# Side-chain replacements in a minibinder against a Clostridiaceae hydrolase

The target was a hydrolase from Clostridiaceae, possibly a single domain of the full protein, and the binder was a 68-residue miniprotein.

Target sequence: MNKQSVGKVYFTGDLHFGHFNAIKYDCRPWPDVESMTAGLIERWNSRVTDDDLVYILGDVCYRSEYPAWHYLEQMKGHKILIVGNHDGDLLKDERSRRCFDEIHSYMEIKEDGKKIILCHYPMAEWNGKTRGSWHIFAHIHAQRNEAYEAMKRMPHALNAGCMLNDFIPATFAELVANNQKFNKAD

Starting binder sequence: MSIKEKIEEIIDIVLDEGRRNLDKKLKKEVLYEAEGLRDVYFDFSSRMTEEDLEEHYNALRELLRRLQ

This is the structural model for those sequences.
């Protein structure tokens, strides 16, 4: 019986290509937008191969000098976008849209036997929560605000913001570990 | 009112006044800057220091002054 090998599955979000203020407020390890752009792409490609799939939990760019396809075409792997509040310009640009296998505002997936609910926004309730399903979100960055406190109380709610994951796309297991680390540091 | 409540209130005022302004160039400039300040605030407000928040509020007040 012949089994096809498949690539790995990763999660990320809130890349914010072009957003200078994200460097300060997310404590991003680059001094300017140009070095952040190069750094984000380098870290992505140091891990992601052409056969891999990355779920991007939204907010690809913010007021960037270039359209989103400029960055996305340099990044290996298959990509699925979960739309964030800063993705409007991306959605209007056909070349940028074609960088994604799929584009959704909300998505339910199965990964490694787990049911996962994907939405850019942190949700207090999600399908299958009481039956052990997971929720992956972004949007709030590294803030310790009211949304963070609500998500922190729910161990199956995971922030995929890139600033929580060393600016590298993360496996599901890494999201769990990194969210625990972020919450412990609070 | 807290500084954050003041910022949230003035964001609404500047955006409303900017949208109503008859000077197309001024309107475009003010709305671009105000929307940028709104986005920084809502994306990052819990990471902003008191000095950051005060600077943010003052920037929004200046935009409002430009509309008047």
């Amino acid at each position: 019986m012949n089994k096809q090998s498949v690539g790995k599955v990763y999660f990320t979000g809130d890349l914010h290509f072009g957003h200078f203020n994200a460097i300060k407020y997310d404590c991003r390890p680059w001094p300017d937008v140009e070095s952040m752009t190069a750094g984000l792409i380098e870290r992505w490609n140091s891990r992601v191969t052409d056969d891999d799939l990355v779920y991007i939990l939204g907010d690809v760019c913010y007021r960037s000098e270039y359209p989103a396809w400029h960055y996305l075409e340099q990044m290996k792997g298959h990509k699925i976008l979960i739309v964030g509040n800063h993705d409007g310009d991306l959605l209007k640009d056909e070349r940028s849209r074609r960088c994604f296998d799929e584009i959704h505002s909300y998505m339910e997936i199965k990964e490694d036997g787990k049911k996962i609910i994907l939405c850019h926004y942190p949700m207090a309730e999600w399908n299958g929560k009481t039956r052990g399903s997971w929720h992956i979100f972004a949007h709030i960055h590294a803030q310790r605000n009211e949304a963070y406190e609500a998500m922190k109380r729910m161990p199956h709610a995971l922030n995929a913001g890139c600033m929580l994951n060393d600016f590298i796309p993360a496996t599901f297991a890494e999201l769990v570990a990194n969210n625990q680390k972020f919450n412990k540091a609070d | 009112m807290s500084i954050k409540e003041k910022i949230e209130e003035i964001i609404d005022i500047v955006l409303d006044e900017g949208r109503r302004n008859l000077d197309k160039k001024l309107k475009k400039e003010v709305l671009y800057e105000a929307e940028g300040l709104r986005d920084v605030y809502f994306d990052f407000s819990s990471r902003m220091t008191e000095e950051d928040l005060e600077e943010h509020y003052n920037a929004l007040r200046e935009l409002l002054r430009r509309l008047q």

The target site combined helical residues (N21, A22, K24, Y25 and D26) with loop residues, including H16, H19, Y62, R63, N85, H86 and I140 through N145. The binder faced it mainly with helix 2. All structures and binding outcomes below were computed, and none came from an assay. Each mutant was made from, and compared with, the best design up to that point, called the parent sequence.

## E35->N

For E35->N, predicted binding got worse. Both side chains, on binder helix 2, only grazed target Y62 and R63, so the contacts did not explain the decline. Removing a negative charge near R63 may have mattered. The parent sequence was kept.

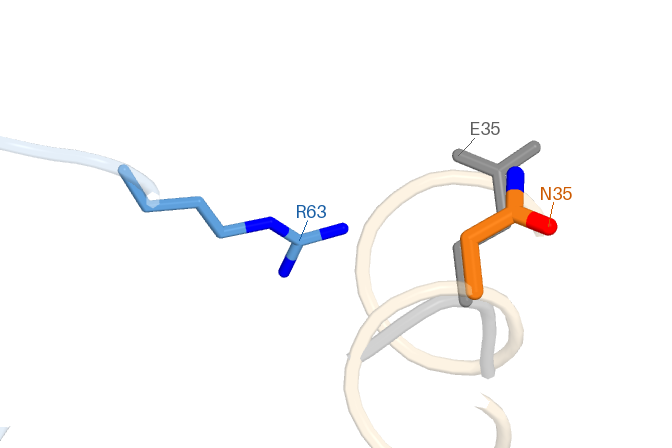
E35->N near target R63, with the old side chain in gray, the new one in orange and target residues in blue. These views use one predicted model apiece and draw its polar contacts as dashes; the discussion ignores those that don't recur across predictions.

## D52->R

D52->R rendered the binder far less potent in the prediction and was discarded. On binder helix 3, D52 had formed a salt bridge with target K24 and rested against Y25. The mutant could not be placed reliably, plausibly because arginine turned the attraction to K24 into repulsion.

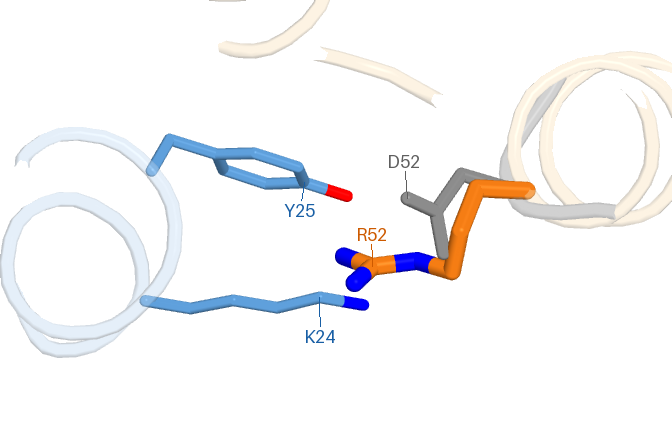
D52->R overlaid on the parent pose, with target K24 and Y25.

## F44->M

F44->M greatly weakened predicted binding and was not retained. On binder helix 2, F44 had nestled among target H19, A22, Y25 and H141. Methionine gave no dependable binding geometry, suggesting that a flexible chain could not substitute for a flat ring in this pocket.

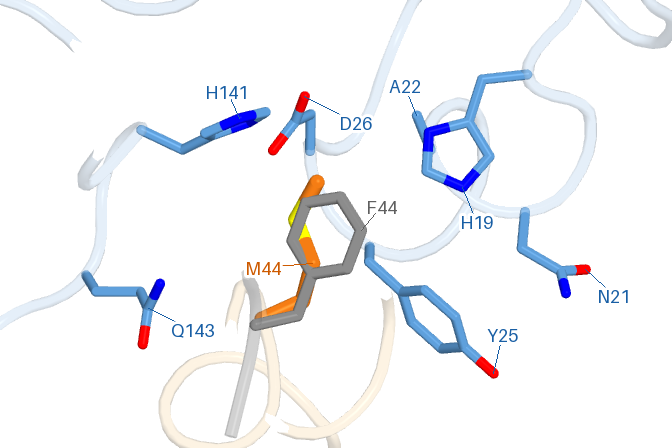
F44->M among target H19, A22, Y25, H141 and neighboring residues.

## F44->W

Per the model, F44->W probably enhanced recognition of the target. Tryptophan kept the phenylalanine contacts, reached target H16, N21 and D26, and hydrogen-bonded to D26. A larger ring bearing an NH donor apparently suited the partly polar pocket, although binder S46 lost its hydrogen bond to the target R144 backbone. This mutant became the parent sequence.

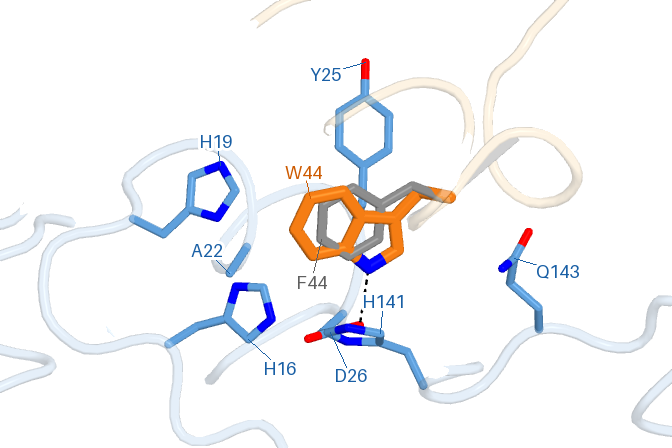
F44->W with target H16, H19, Y25, D26, H141 and nearby residues.

## E35->L/D43->A/S46->T

In the presence of E35->L/D43->A/S46->T, modelled binding appeared greatly diminished, and the mutant was dropped. On helix 2, binder D43 had hydrogen-bonded to target H86 and S46 to Q143, while E35 made little contact. No reliable complex emerged. Alanine could not supply the bond to H86, but the replacements were not tested separately.

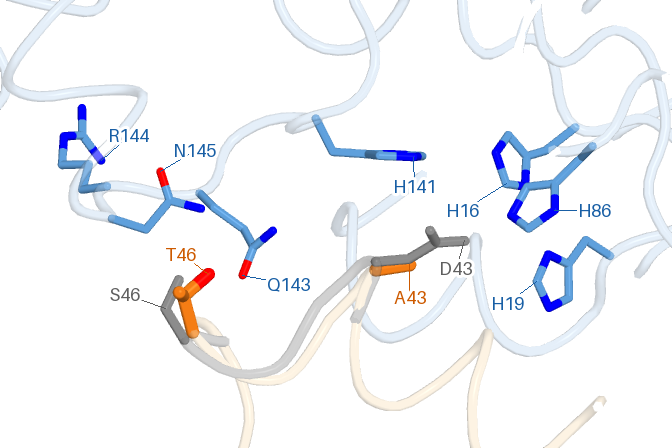
D43->A/S46->T overlaid on the parent pose, with target residues including H86, Q143 and R144.

## V40->A/R47->N

The computed call for V40->A/R47->N was much weaker binding, so the parent sequence stood. Binder V40 had lain against target N21 and Y25, while R47, late in helix 2, hydrogen-bonded to the Y25 and A142 backbones and touched Q143. The mutant's placement was uncertain, and either shortened side chain could have left a gap.

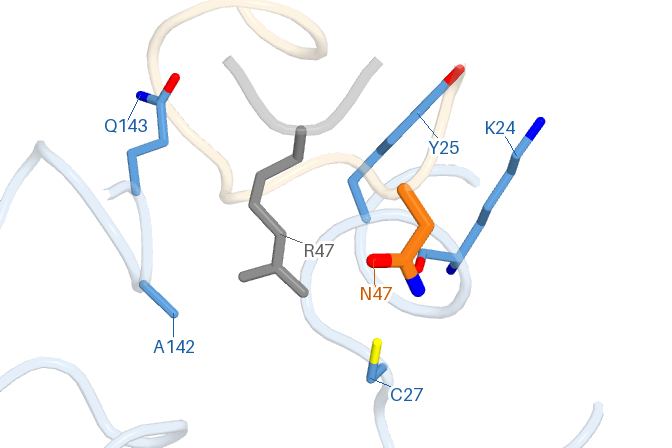
R47->N overlaid on the parent pose, near target Y25, A142 and Q143.

## E35->Q/R47->F

With E35->Q/R47->F, predicted binding got much worse, and neither replacement was kept. Binder Q35 remained peripheral. F47 lay against target A142 and Q143 without arginine's hydrogen bonds, while binder W44 lost contact with target N21, and binder D52 with Y25. The rigid ring may have shifted the binder, though losing the charge at 35 could also have contributed.

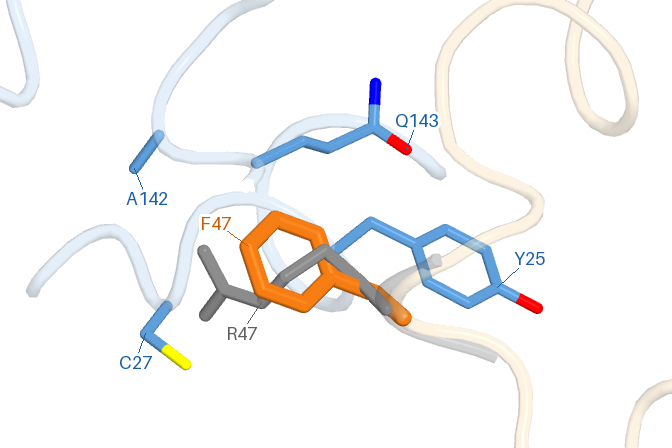
R47->F beside target Y25, C27, A142 and Q143.

## Y32->D

Y32->D left the binder far less potent in the model and was rejected. On binder helix 2, Y32 had leaned against target R63 and shared a backbone hydrogen bond with it. Aspartate kept that bond and added a salt bridge, but the packing disappeared, as did binder W44's contact with target N21. Charge pairing apparently could not replace a ring against arginine.

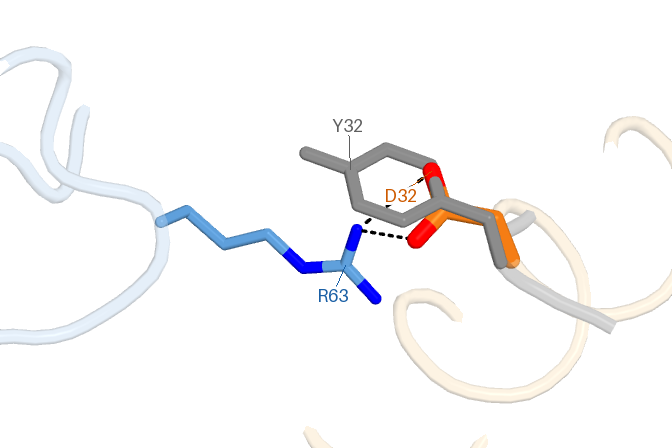
Y32->D beside target R63.

## Y32->E

Y32->E sharply weakened predicted binding and was set aside. Glutamate preserved only the backbone hydrogen bond with target R63, with neither packing nor a salt bridge. This again suggested that the aromatic surface mattered.

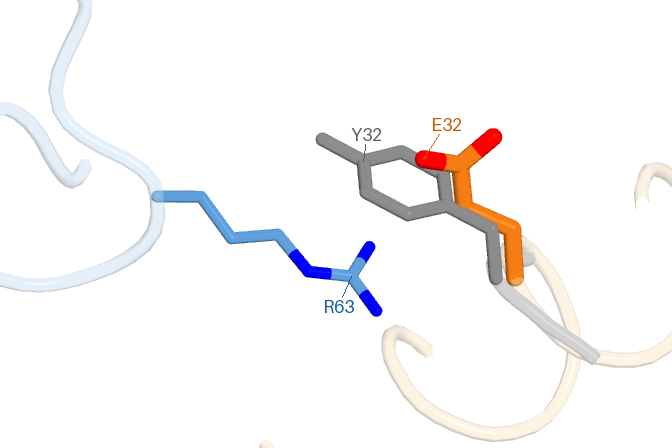
Y32->E next to target R63.

## G36->Y/D43->Y/R47->D

Per the model, G36->Y/D43->Y/R47->D probably impaired recognition severely, leaving the parent sequence in place. Binder G36, on helix 2, had only skimmed target Y62 and R63, whereas D43 engaged H86 and R47 reached Y25, A142 and Q143. No credible pose was found. Crowding by the tyrosines or charge reversal at 47 could have been responsible.

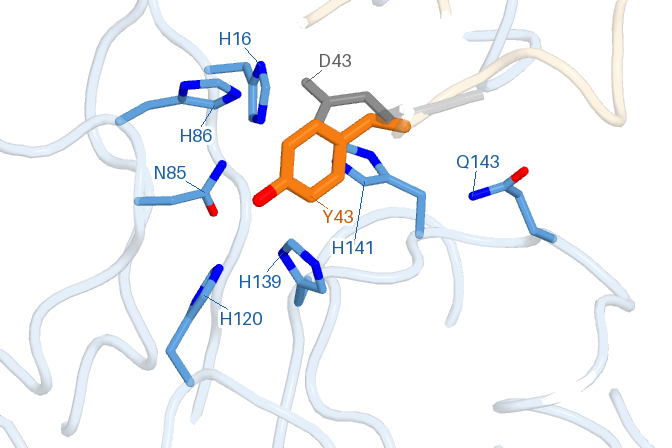
D43->Y overlaid on the parent pose, with target residues including H16, H86, H141 and Q143.

## Y32->H

With Y32->H present, computed binding appeared diminished, and tyrosine was retained. Histidine kept the packing and backbone bond with target R63 and added a hydrogen bond, but binder W44 lost target N21 and binder D52 lost Y25. The penalty was milder than for the acids, consistent with a smaller ring partly filling tyrosine's role.

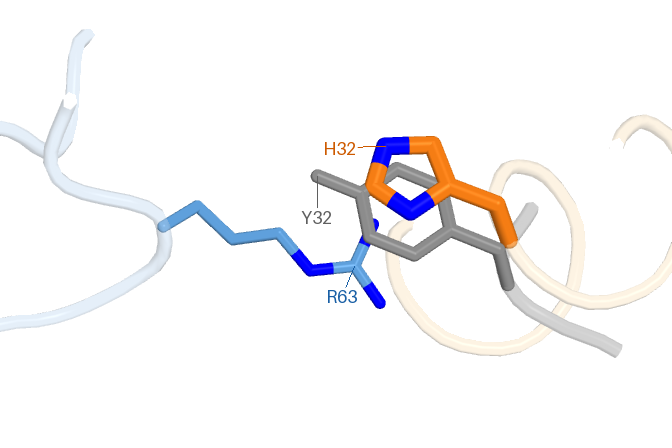
Y32->H against target R63.

## E33->K/S45->N/R47->L

The predicted call for E33->K/S45->N/R47->L was improved binding, and all three helix 2 replacements entered the parent sequence. Binder position 33 had no persistent target contact in either form, and N45 kept serine's backbone hydrogen bond with target Q143. L47 still touched Q143 but gave up arginine's bonds to Y25 and A142. Those bonds thus seemed dispensable, though the contacts did not reveal which replacement helped.

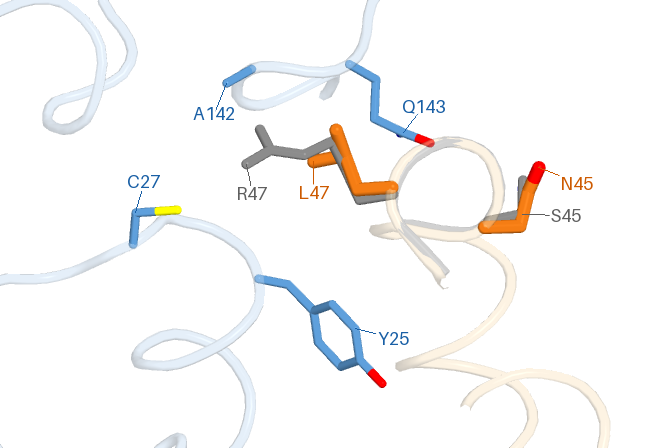
S45->N/R47->L near target Y25, C27, A142 and Q143.

## N45->Y/S46->L/D52->E

For N45->Y/S46->L/D52->E, modelled binding got far worse, and the mutant was abandoned. Binder Y45 added packing against target Q143, binder F42 gained a backbone bond to Q143, and E52 kept the K24 salt bridge. L46 retained its backbone bond but traded serine's side-chain hydrogen bond and packing with Q143 for contact with target N145. That trade may have outweighed the gains, although it was not isolated.

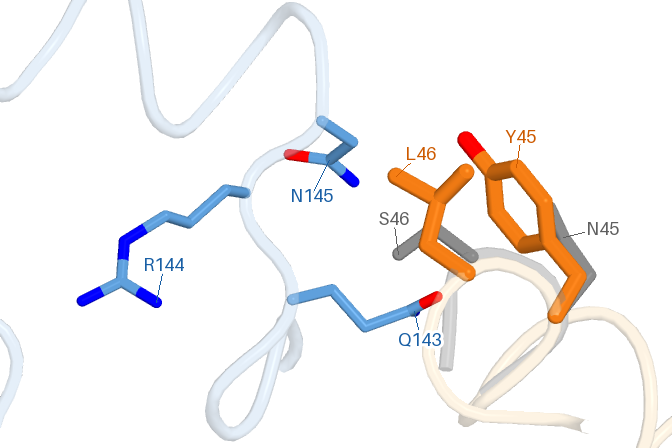
N45->Y/S46->L beside target Q143, R144 and N145.

## L22->K/F42->Y

L22->K/F42->Y rendered the binder more potent in the prediction and was carried forward. Binder position 22, in a loop, made no lasting target contact, and position 42 on helix 2 only brushed target Q143 before and after. The contacts did not explain the gain, though a more polar binder surface may have helped.

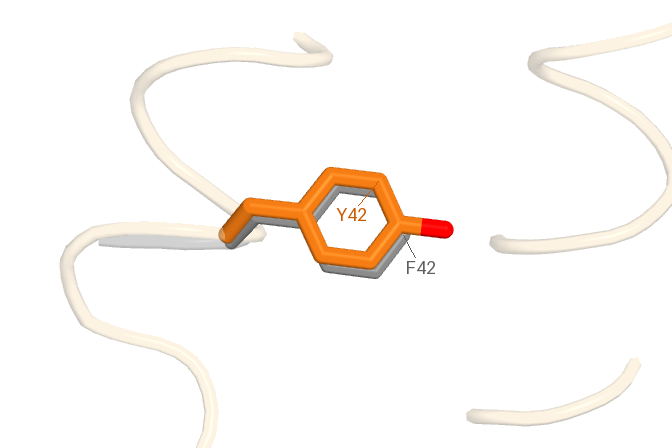
F42->Y, with no target residue close enough to be drawn.

## D39->K/L47->S

D39->K/L47->S strongly weakened predicted binding and was not adopted. On helix 2, binder D39 had hydrogen-bonded to target Y62 and touched H86, while L47 in this parent sequence contacted both Y25 and Q143. The mutant could not be positioned with confidence. Losing either the carboxylate or leucine's nonpolar bulk could account for this.

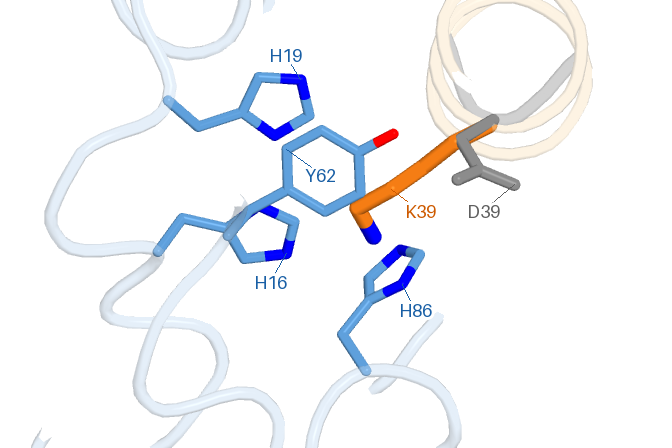
D39->K overlaid on the parent pose, with target H16, H19, Y62 and H86.

## Y32->P/E35->A/D52->K

Per the model, Y32->P/E35->A/D52->K probably impaired recognition greatly, and the parent sequence was kept. Binder Y32 had lain against target R63, E35 by now formed a salt bridge with R63, and D52 paired with target K24. The mutant had no trustworthy pose. It removed all these side chains and put proline into a helix, so no single cause could be assigned.

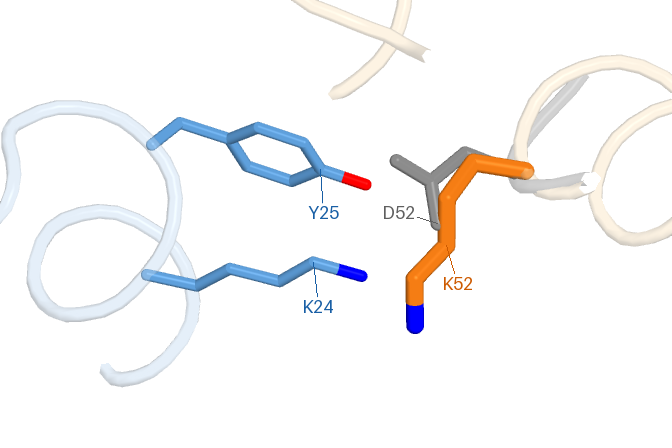
D52->K overlaid on the parent pose, with target K24 and Y25.

## Final design and target preferences

The best design carried L22->K/E33->K/F42->Y/F44->W/S45->N/R47->L. It was predicted to bind far better than the starting design, with a confidently modelled interface.

Final binder sequence: MSIKEKIEEIIDIVLDEGRRNKDKKLKKEVLYKAEGLRDVYYDWNSLMTEEDLEEHYNALRELLRRLQ

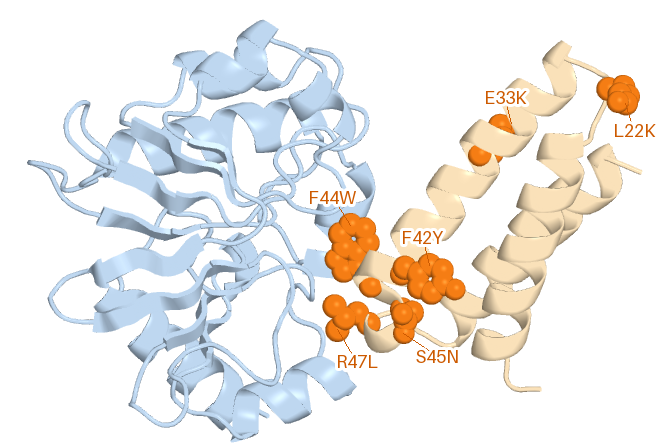
The final complex, with the target in pale blue, the binder in pale orange and side chains differing from the start as orange spheres.

Single replacements gave the clearest guidance. The predictions favored tryptophan at binder position 44, filling the pocket around target H19, Y25 and H141 and hydrogen-bonding to D26 and, in the final design, H141. They also favored tyrosine at 32 and glutamate at 35 beside target R63, and aspartate at 52 opposite target K24.

With less certainty, because these positions changed only in combinations, the predictions favored aspartates at binder 39 and 43 for target Y62 and H86, and serine at 46 for Q143. Nonpolar binder V40, L47 and M48 completed the interface around target Y25.

The predictions argued against methionine at binder 44, acids or histidine at 32, asparagine at 35 and a positive charge at 52. A new salt bridge or hydrogen bond did not improve predicted binding when it came at the expense of existing packing.